The target is a bacteriophage CI repressor N-terminal domain-containing protein from Desulfovibrio.

Target sequence: MDNQNFDEQMGRIKLITGKRTQVELADLLGVKQSSISDAKRRGSIPANWLIVLMRLNCANPEWILTGNGPLFVSFSPIRPLYKTEDEEADYKAKEKVLRQLPTRMLAEELVRRISIS

Starting antibody Fv, with its heavy chain (HC) and light chain (LC) each numbered sequentially: VH: DVQLQESGPSLVKPSQTLSLTCSVTGDSITGSLQSWIRKFPGNRLEYMGFVFGKTTKSYNPSLKSRISITRDTSKNQYYLDLNSVTTEDTATYYCANGLPEYWGQGTLVTVSA VL: DIVLTQSPATLSVTPGNSVSLSCRASQSVSRLLHWYQQKSHESPRLLIKYASERESGIPSRFSGSGSGTDFTLSINSVETEDFGMYFCQQALNNVFTFGGGTKLEIK

Predicted structure:
Amino acid sequence: MDNQNFDEQMGRIKLITGKRTQVELADLLGVKQSSISDAKRRGSIPANWLIVLMRLNCANPEWILTGNGPLFVSFSPIRPLYKTEDEEADYKAKEKVLRQLPTRMLAEELVRRISIS
Amino acid sequence: DVQLQESGPSLVKPSQTLSLTCSVTGDSITGSLQSWIRKFPGNRLEYMGFVFGKTTKSYNPSLKSRISITRDTSKNQYYLDLNSVTTEDTATYYCANGLPEYWGQGTLVTVSA
Amino acid sequence: DIVLTQSPATLSVTPGNSVSLSCRASQSVSRLLHWYQQKSHESPRLLIKYASERESGIPSRFSGSGSGTDFTLSINSVETEDFGMYFCQQALNNVFTFGGGTKLEIK
């Protein structure tokens, strides 16, 4: 029955937010209390609730829905060397690729660059 | 309302396992994080770890090989086991629930030969 | 590990005056920062959660602000019952840490 799964999901939301009443939770989510009751009747967490909780509480939607993974997530690494958001995003994308490459490949590329400069 | 109380030994010898119990009244433990936190001499707090439900747990990396937090929902209790203690584990141990907003009174555990 | 640095280590204040306590994180913790008060011989008490949300039952003279790396706990018109230790705590990535604390004492 989806209601048991829904009750567990709502319990995790209440844990994350510290909200103990439907009034408090509805206020946090920016919805009416009837929206909480409608979700309970349907047995499902609306997707826009998950977006609000991610933004306000850094909540992990996967953990809310399933109980798996960390409770909170962060997308902001420490990067003091960037001047703009675009430069940061570009560097992170390249860094991710570099970390996935074999060490031998990186070493060979470095040698190649030194040889032609 | 929600009350937490630690119980267990106040003196433990080095190399032994420190075992503490948190008894919770006023609400079920199944709806909250079950946490242990300790305060060292000198007022430094350390979050030791938590469990929630069957699958969610997190331990402080500095304690990872030595710490275990378990629970018994039928008794509304949860437990701390800290293996291979040294004198540096002397602290006041708190059980706590939630973020945490509920704390036990704390129990002083001294590790001494 | 995310390090939380609290300053000052000790703050002396005359009741009635206002103070601000600082907590700085070694990396962004977004809004995942909580403030606790611990009086002598008592357990910690949650004051502020998620940087700025006052816990139920906490007097309105307490307020929190900040996001990312710099956070402030403000106490307007300090009362004699407010002295004690104040700790910040971050909750990012399920590896929670506390700051070293600020002792608030009566001048």

All structures and binding changes described here were computational predictions, not measurements.

The first variant, HC T56S + LC N93G, was predicted to weaken binding greatly. In the starting design, HC T56 in CDR-H2 hydrogen-bonded to target W63 and the backbone of target G67, while LC N93 in CDR-L3 only grazed target F72, V73 and S74. The variant could not be placed reliably on the target, so its contacts were unknown. Losing the threonine methyl or introducing a flexible glycine may have loosened a loop. Neither swap was kept.

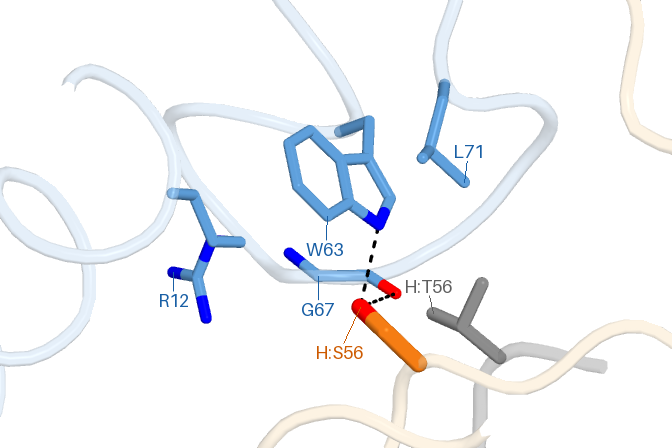
HC T56S is shown near target R12, W63, G67 and L71, with the old side chain gray, the new one orange and target residues blue. Throughout, dashed lines are the polar contacts of just the one model drawn; the discussion ignores those that don't recur across predictions.

With LC N94F, predicted binding was also much weaker than for the starting design. This CDR-L3 asparagine had rested against target P70 and L71 and hydrogen-bonded to the L71 backbone. A phenylalanine side chain cannot make that bond and needs more room, which plausibly explained the loss, although there was no dependable model of the complex to confirm it.

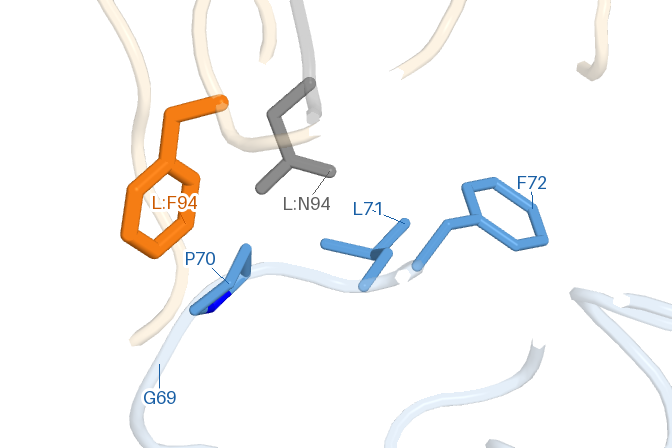
LC N94F is shown beside target G69, P70, L71 and F72.

HC T56Q + LC S30N was expected to reduce affinity. The swaps replaced the threonine that bonded to target W63 and G67 and a CDR-L1 serine at the edge of target C58. The binding geometry was too uncertain to show what either new amide did, and the loss could not be assigned to one swap. The starting design remained the running best.

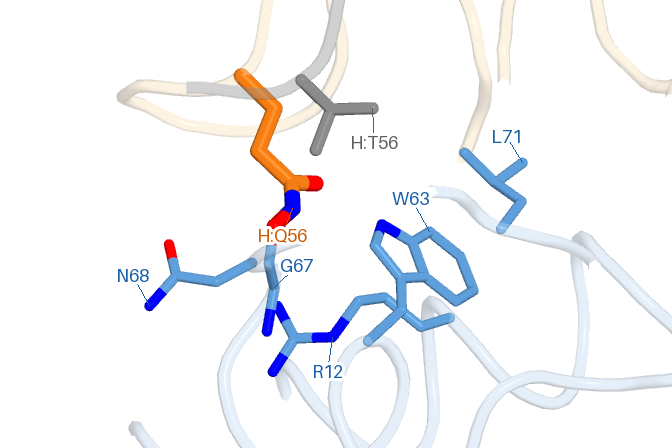
HC T56Q is shown with target R12, W63, G67, N68 and L71.

HC F52Y + LC N93S was predicted to strengthen binding and became the running best. In CDR-H2, the tyrosine lay against target R12, L15 and W63, just as the phenylalanine had. LC S93 kept a light contact with target F72 but no longer reached V73 or S74. The pair thus preserved the aromatic packing while adding a hydroxyl and shortening a peripheral side chain. The contacts did not reveal which change mattered.

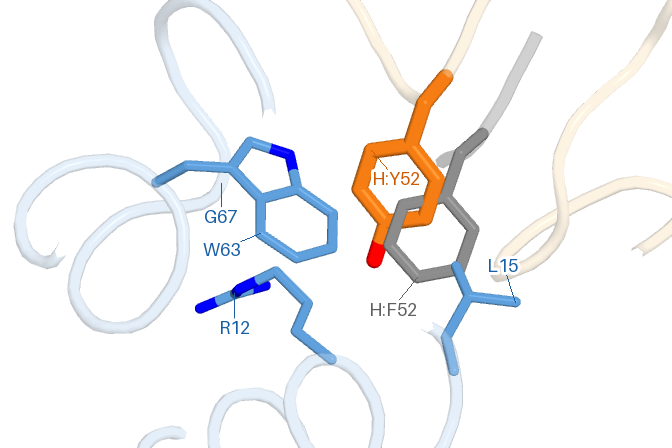
HC F52Y is shown among target R12, L15, W63 and G67.

LC S52T was predicted to be neutral. This CDR-L2 position had no persistent contact with the target as either serine or threonine, so the added methyl presumably had nothing to engage. The serine stayed.

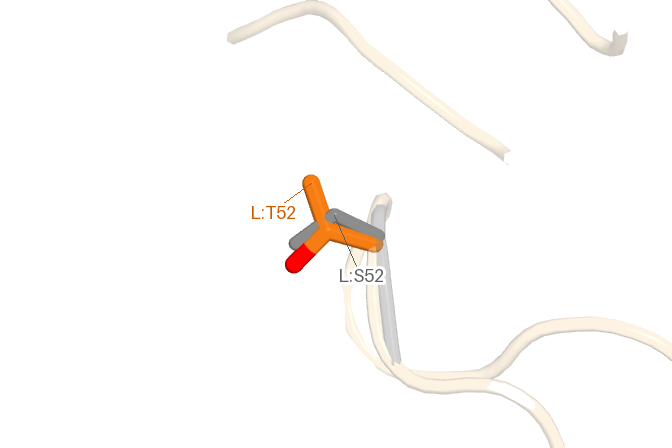
LC S52T is shown with the old binder laid onto the new pose and no target residue close enough to draw.

HC T56Q, now made alone on the running best, was expected to enhance affinity and was carried forward. In this background the threonine had hydrogen-bonded to the backbone of target G67 and G69. Glutamine bonded to target W63 and the G69 backbone, suggesting that its longer reach and amide group suited the span between them.

The binder also shifted. HC Y52 gained a hydrogen bond to target R12, HC Y102 gained one to target R20, and HC T55 lost one to target N68, while LC Y50 moved its packing from target T17 to N57. The benefit may therefore have been spread across the interface. The earlier loss with this glutamine could have reflected either the accompanying LC S30N or the different background.

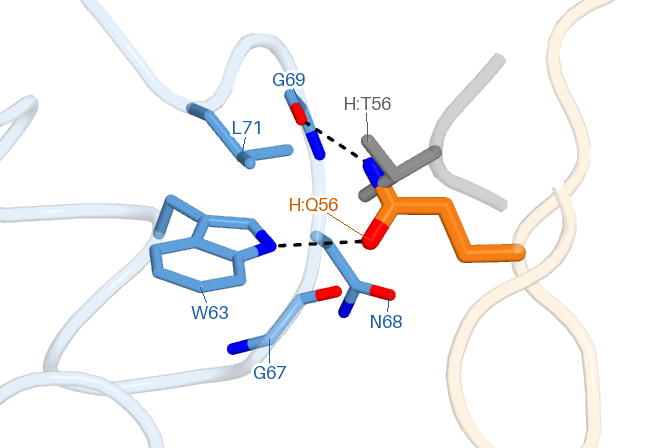
HC T56Q is shown beside target W63, G67, N68, G69 and L71.

Predicted binding was weaker after HC Q56S. Serine bonded to the backbone of target G67 and G69, as threonine had, but not to W63. The binder moved again, restoring the contacts of HC T55 with target N68 and LC Y50 with target T17, and bringing LC L92 against target C58. It gave up the bonds to target R12 and R20, along with the packing of HC L33 on target L15. A short hydroxyl side chain seemed to support a less favorable arrangement, and glutamine was retained.

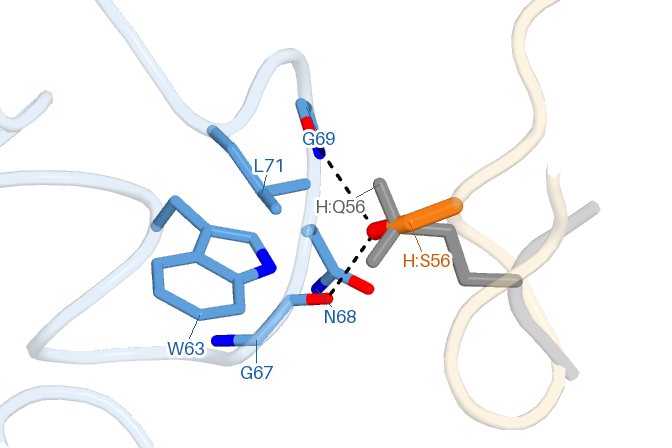
HC Q56S is shown with target W63, G67, N68, G69 and L71.

HC P100L + LC R31I was predicted to be beneficial, and both swaps entered the running best. In CDR-L1, the arginine's hydrogen bond to the backbone of target L56 gave way to isoleucine packing against target C58, a suitable partner for a nonpolar side chain. HC position 100 in CDR-H3 made no lasting target contact before or after, but neighboring HC L99 gained packing on target I16, perhaps because removing proline let the loop adjust. Contacts were lost between HC L33 and target L15, HC F50 and target L71, and HC Y102 and target R20. The new packing may have outweighed these losses, though neither swap was tested alone.

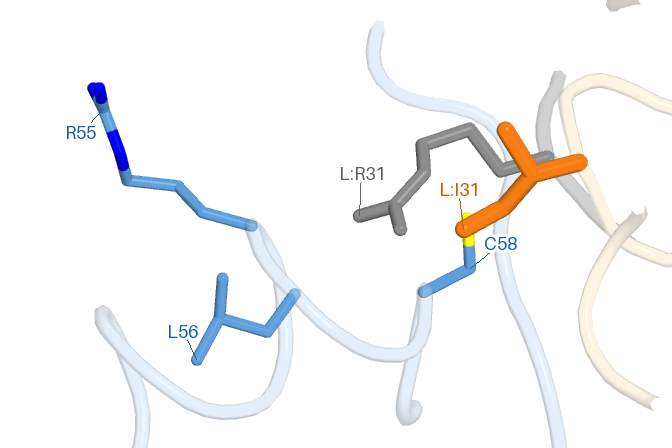
LC R31I is shown near target R55, L56 and C58.

LC A91T was predicted to strengthen binding further and was adopted. Both alanine and threonine at this CDR-L3 position sat against target F72, and the larger side chain may have covered the aromatic ring more fully. The only other change, a lost salt bridge between HC D27 and target R20, offered no explanation for the gain.

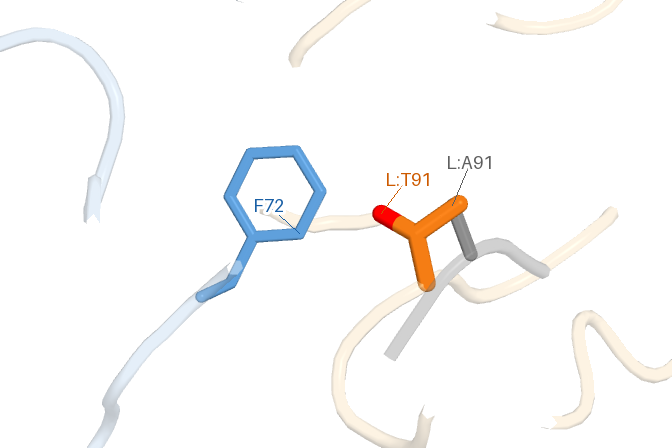
LC A91T is shown next to target F72.

HC Y52W + LC N94Y was predicted to be strongly deleterious. HC Y52 had packed against target R12, W63 and G67 and hydrogen-bonded to R12. Tryptophan contacted target R12, L15 and W63 without that bond. LC N94 had bonded to the backbone of target G69 and L71 and leaned on P70, whereas tyrosine held no stable contact. New interactions of LC K49 with the target T17 backbone and LC E53 with target K19 did not compensate. Either swap could have been responsible, though the result echoed the earlier aromatic replacement of LC N94.

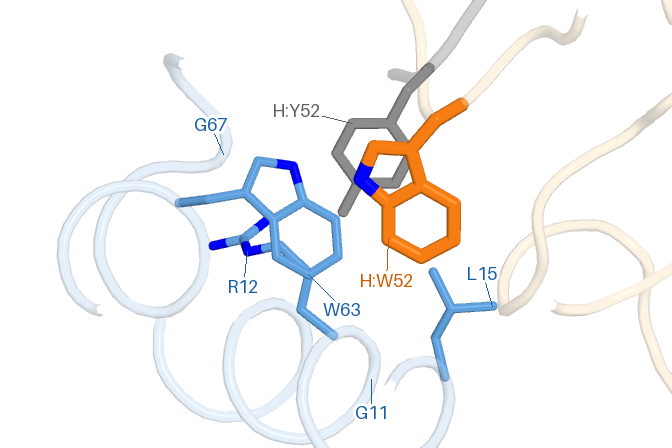
HC Y52W is shown among target G11, R12, L15, W63 and G67.

LC L32F + LC Y50H was expected to reduce affinity sharply. In CDR-L1, phenylalanine kept the leucine's contacts with target C58 and F72 and added N57. In CDR-L2, the tyrosine had bonded to the backbone of target I16 and packed against N57 and F72, but histidine merely brushed I16 and T17. LC I31 also lost target C58, and LC T91 lost target F72. The shorter histidine probably lacked the tyrosine's reach, and phenylalanine may have crowded its neighbors. Both swaps were dropped.

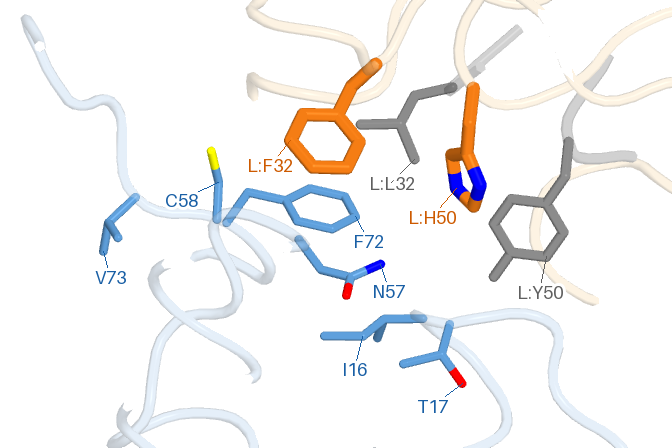
LC L32F + LC Y50H is shown with target I16, T17, N57, C58, F72 and V73.

For HC L33D + HC Y52W, predicted binding was far weaker than for the running best. The CDR-H1 leucine had contacted target L71, while aspartate lay against target L15, a likely costly setting for a charge. Tryptophan again packed without the hydrogen bond to target R12. The binder repositioned, and HC Q56 lost its bonds to target W63 and G69. Gains between HC F50 and target L71, LC S30 and target S74, and LC Y50 and target N57 were evidently insufficient. The share of each swap remained unresolved.

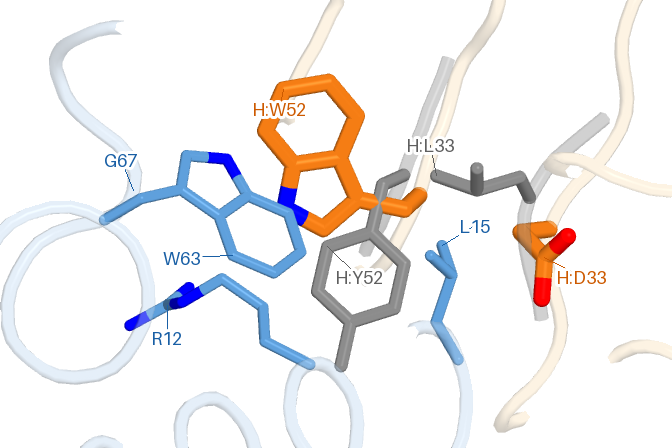
HC L33D + HC Y52W is shown near target R12, L15, W63 and G67, with the old binder laid onto the new pose.

HC L99R + LC L32I was predicted to be very harmful. The CDR-H3 leucine had covered target L15 and I16, whereas arginine contacted L15 and G18 and bonded to the I16 backbone. LC I32 still met target C58 and F72, but the packing of LC I31 and LC T91 on those respective residues disappeared, as in the variant containing LC L32F. A charge beside nonpolar target residues, an altered shape at LC position 32, or both could have caused the loss. Both leucines stayed.

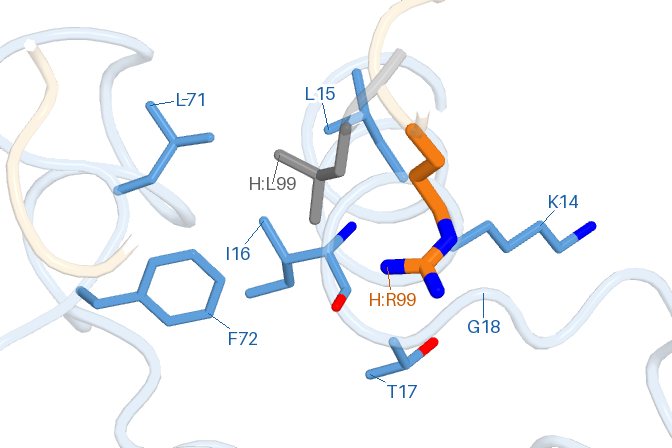
HC L99R is shown with target K14 through G18, L71 and F72.

The single swap HC Y52R was predicted to weaken binding severely. Arginine still lay against target R12 and W63, but it replaced the hydrogen bond to R12 with a nearby like charge. LC N94 also lost its bond to the target G69 backbone. Repulsion probably added to the cost of removing the aromatic ring and its hydroxyl.

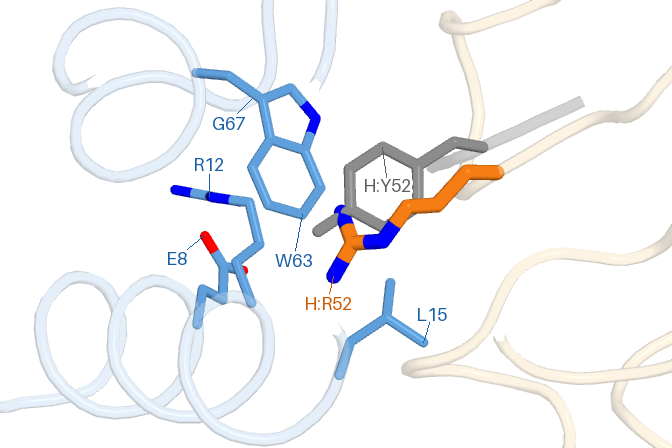
HC Y52R is shown among target E8, R12, L15, W63 and G67.

A large drop in affinity was also expected for HC Y52L. Leucine made nonpolar contacts with target L15 and W63 but no longer engaged R12 or G67, and the return of the salt bridge from HC D27 to target R20 did not offset this. Hydrophobicity alone appeared insufficient at a site where a flat ring could also reach the target arginine.

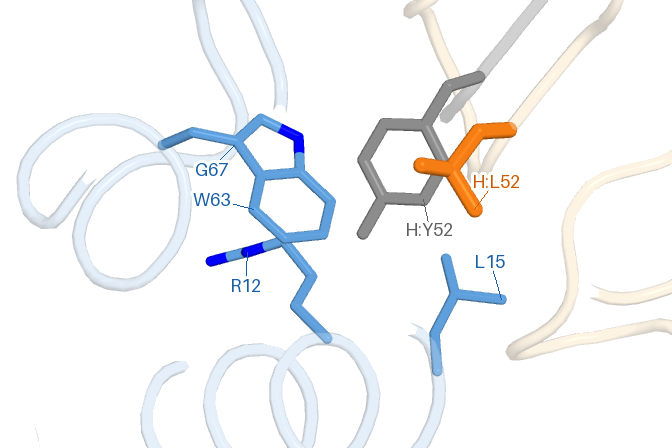
HC Y52L is shown beside target R12, L15, W63 and G67.

HC Y52F was predicted to be harmful, though less so than leucine or arginine. Phenylalanine packed against target R12, L15 and W63 but could not hydrogen-bond to R12. The loss came despite added contacts from HC D27 to target R20 and LC S30 to target S74. Because only the hydroxyl was removed, this was the clearest evidence that it contributed in this background. Tyrosine was kept.

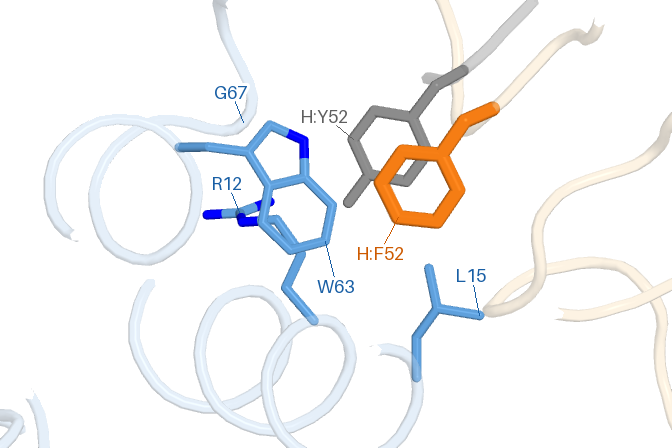
HC Y52F is shown with target R12, L15, W63 and G67.

LC T91L left predicted binding about the same, so the running best kept threonine. Leucine rested on target F72 as threonine had. Together with the earlier gain over alanine, this suggested that the position benefited from some bulk and did not depend on a hydroxyl.

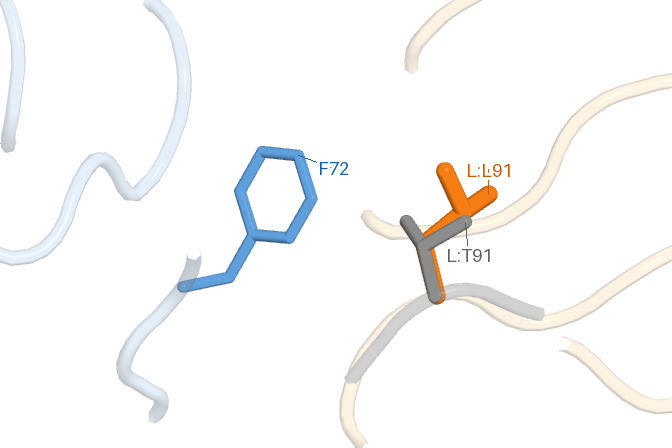
LC T91L is shown against target F72.

The best design overall carried HC F52Y + HC T56Q + HC P100L + LC R31I + LC A91T + LC N93S. Its predicted binding was much stronger than that of the starting design, and its interface was modelled with confidence.

Final sequence: VH: DVQLQESGPSLVKPSQTLSLTCSVTGDSITGSLQSWIRKFPGNRLEYMGFVYGKTQKSYNPSLKSRISITRDTSKNQYYLDLNSVTTEDTATYYCANGLLEYWGQGTLVTVSA VL: DIVLTQSPATLSVTPGNSVSLSCRASQSVSILLHWYQQKSHESPRLLIKYASERESGIPSRFSGSGSGTDFTLSINSVETEDFGMYFCQQTLSNVFTFGGGTKLEIK

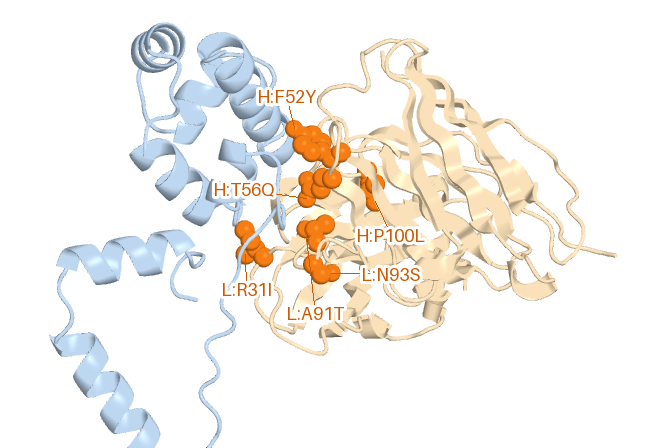
The whole final complex is shown with the target pale blue, the binder pale orange and side chains that differ from the start as orange spheres.

Against this target, the predictions favored nonpolar packing supported by well-placed, uncharged hydrogen-bonding groups. The best-supported preferences were tyrosine at HC 52, with its ring against target R12 and W63 and its hydroxyl available to R12, and glutamine at HC 56, linking target W63 and the G69 backbone. Asparagine was favored at LC 94 for the backbone of target G69 and L71, and threonine or leucine at LC 91 for target F72.

On the less direct evidence of paired swaps, the predictions favored HC L33 against target L71, HC L99 against target L15 and I16, and LC I31 and LC L32 over the patch formed by target C58 and F72. They also favored keeping LC Y50, which reached the target I16 backbone while covering N57 and F72. LC L92 contacted target S74 but was never varied, and the individual value of HC L100 and LC S93 was not established.

The predictions argued against removing the ring or hydroxyl at HC 52, placing a positive charge beside target R12, shortening HC 56, or putting an aromatic residue at LC 94. More tentatively, they disfavored tryptophan at HC 52, charges at HC 33 and HC 99, and reshaping LC 32. Extra peripheral salt bridges did not rescue predicted binding when the central contacts were disturbed.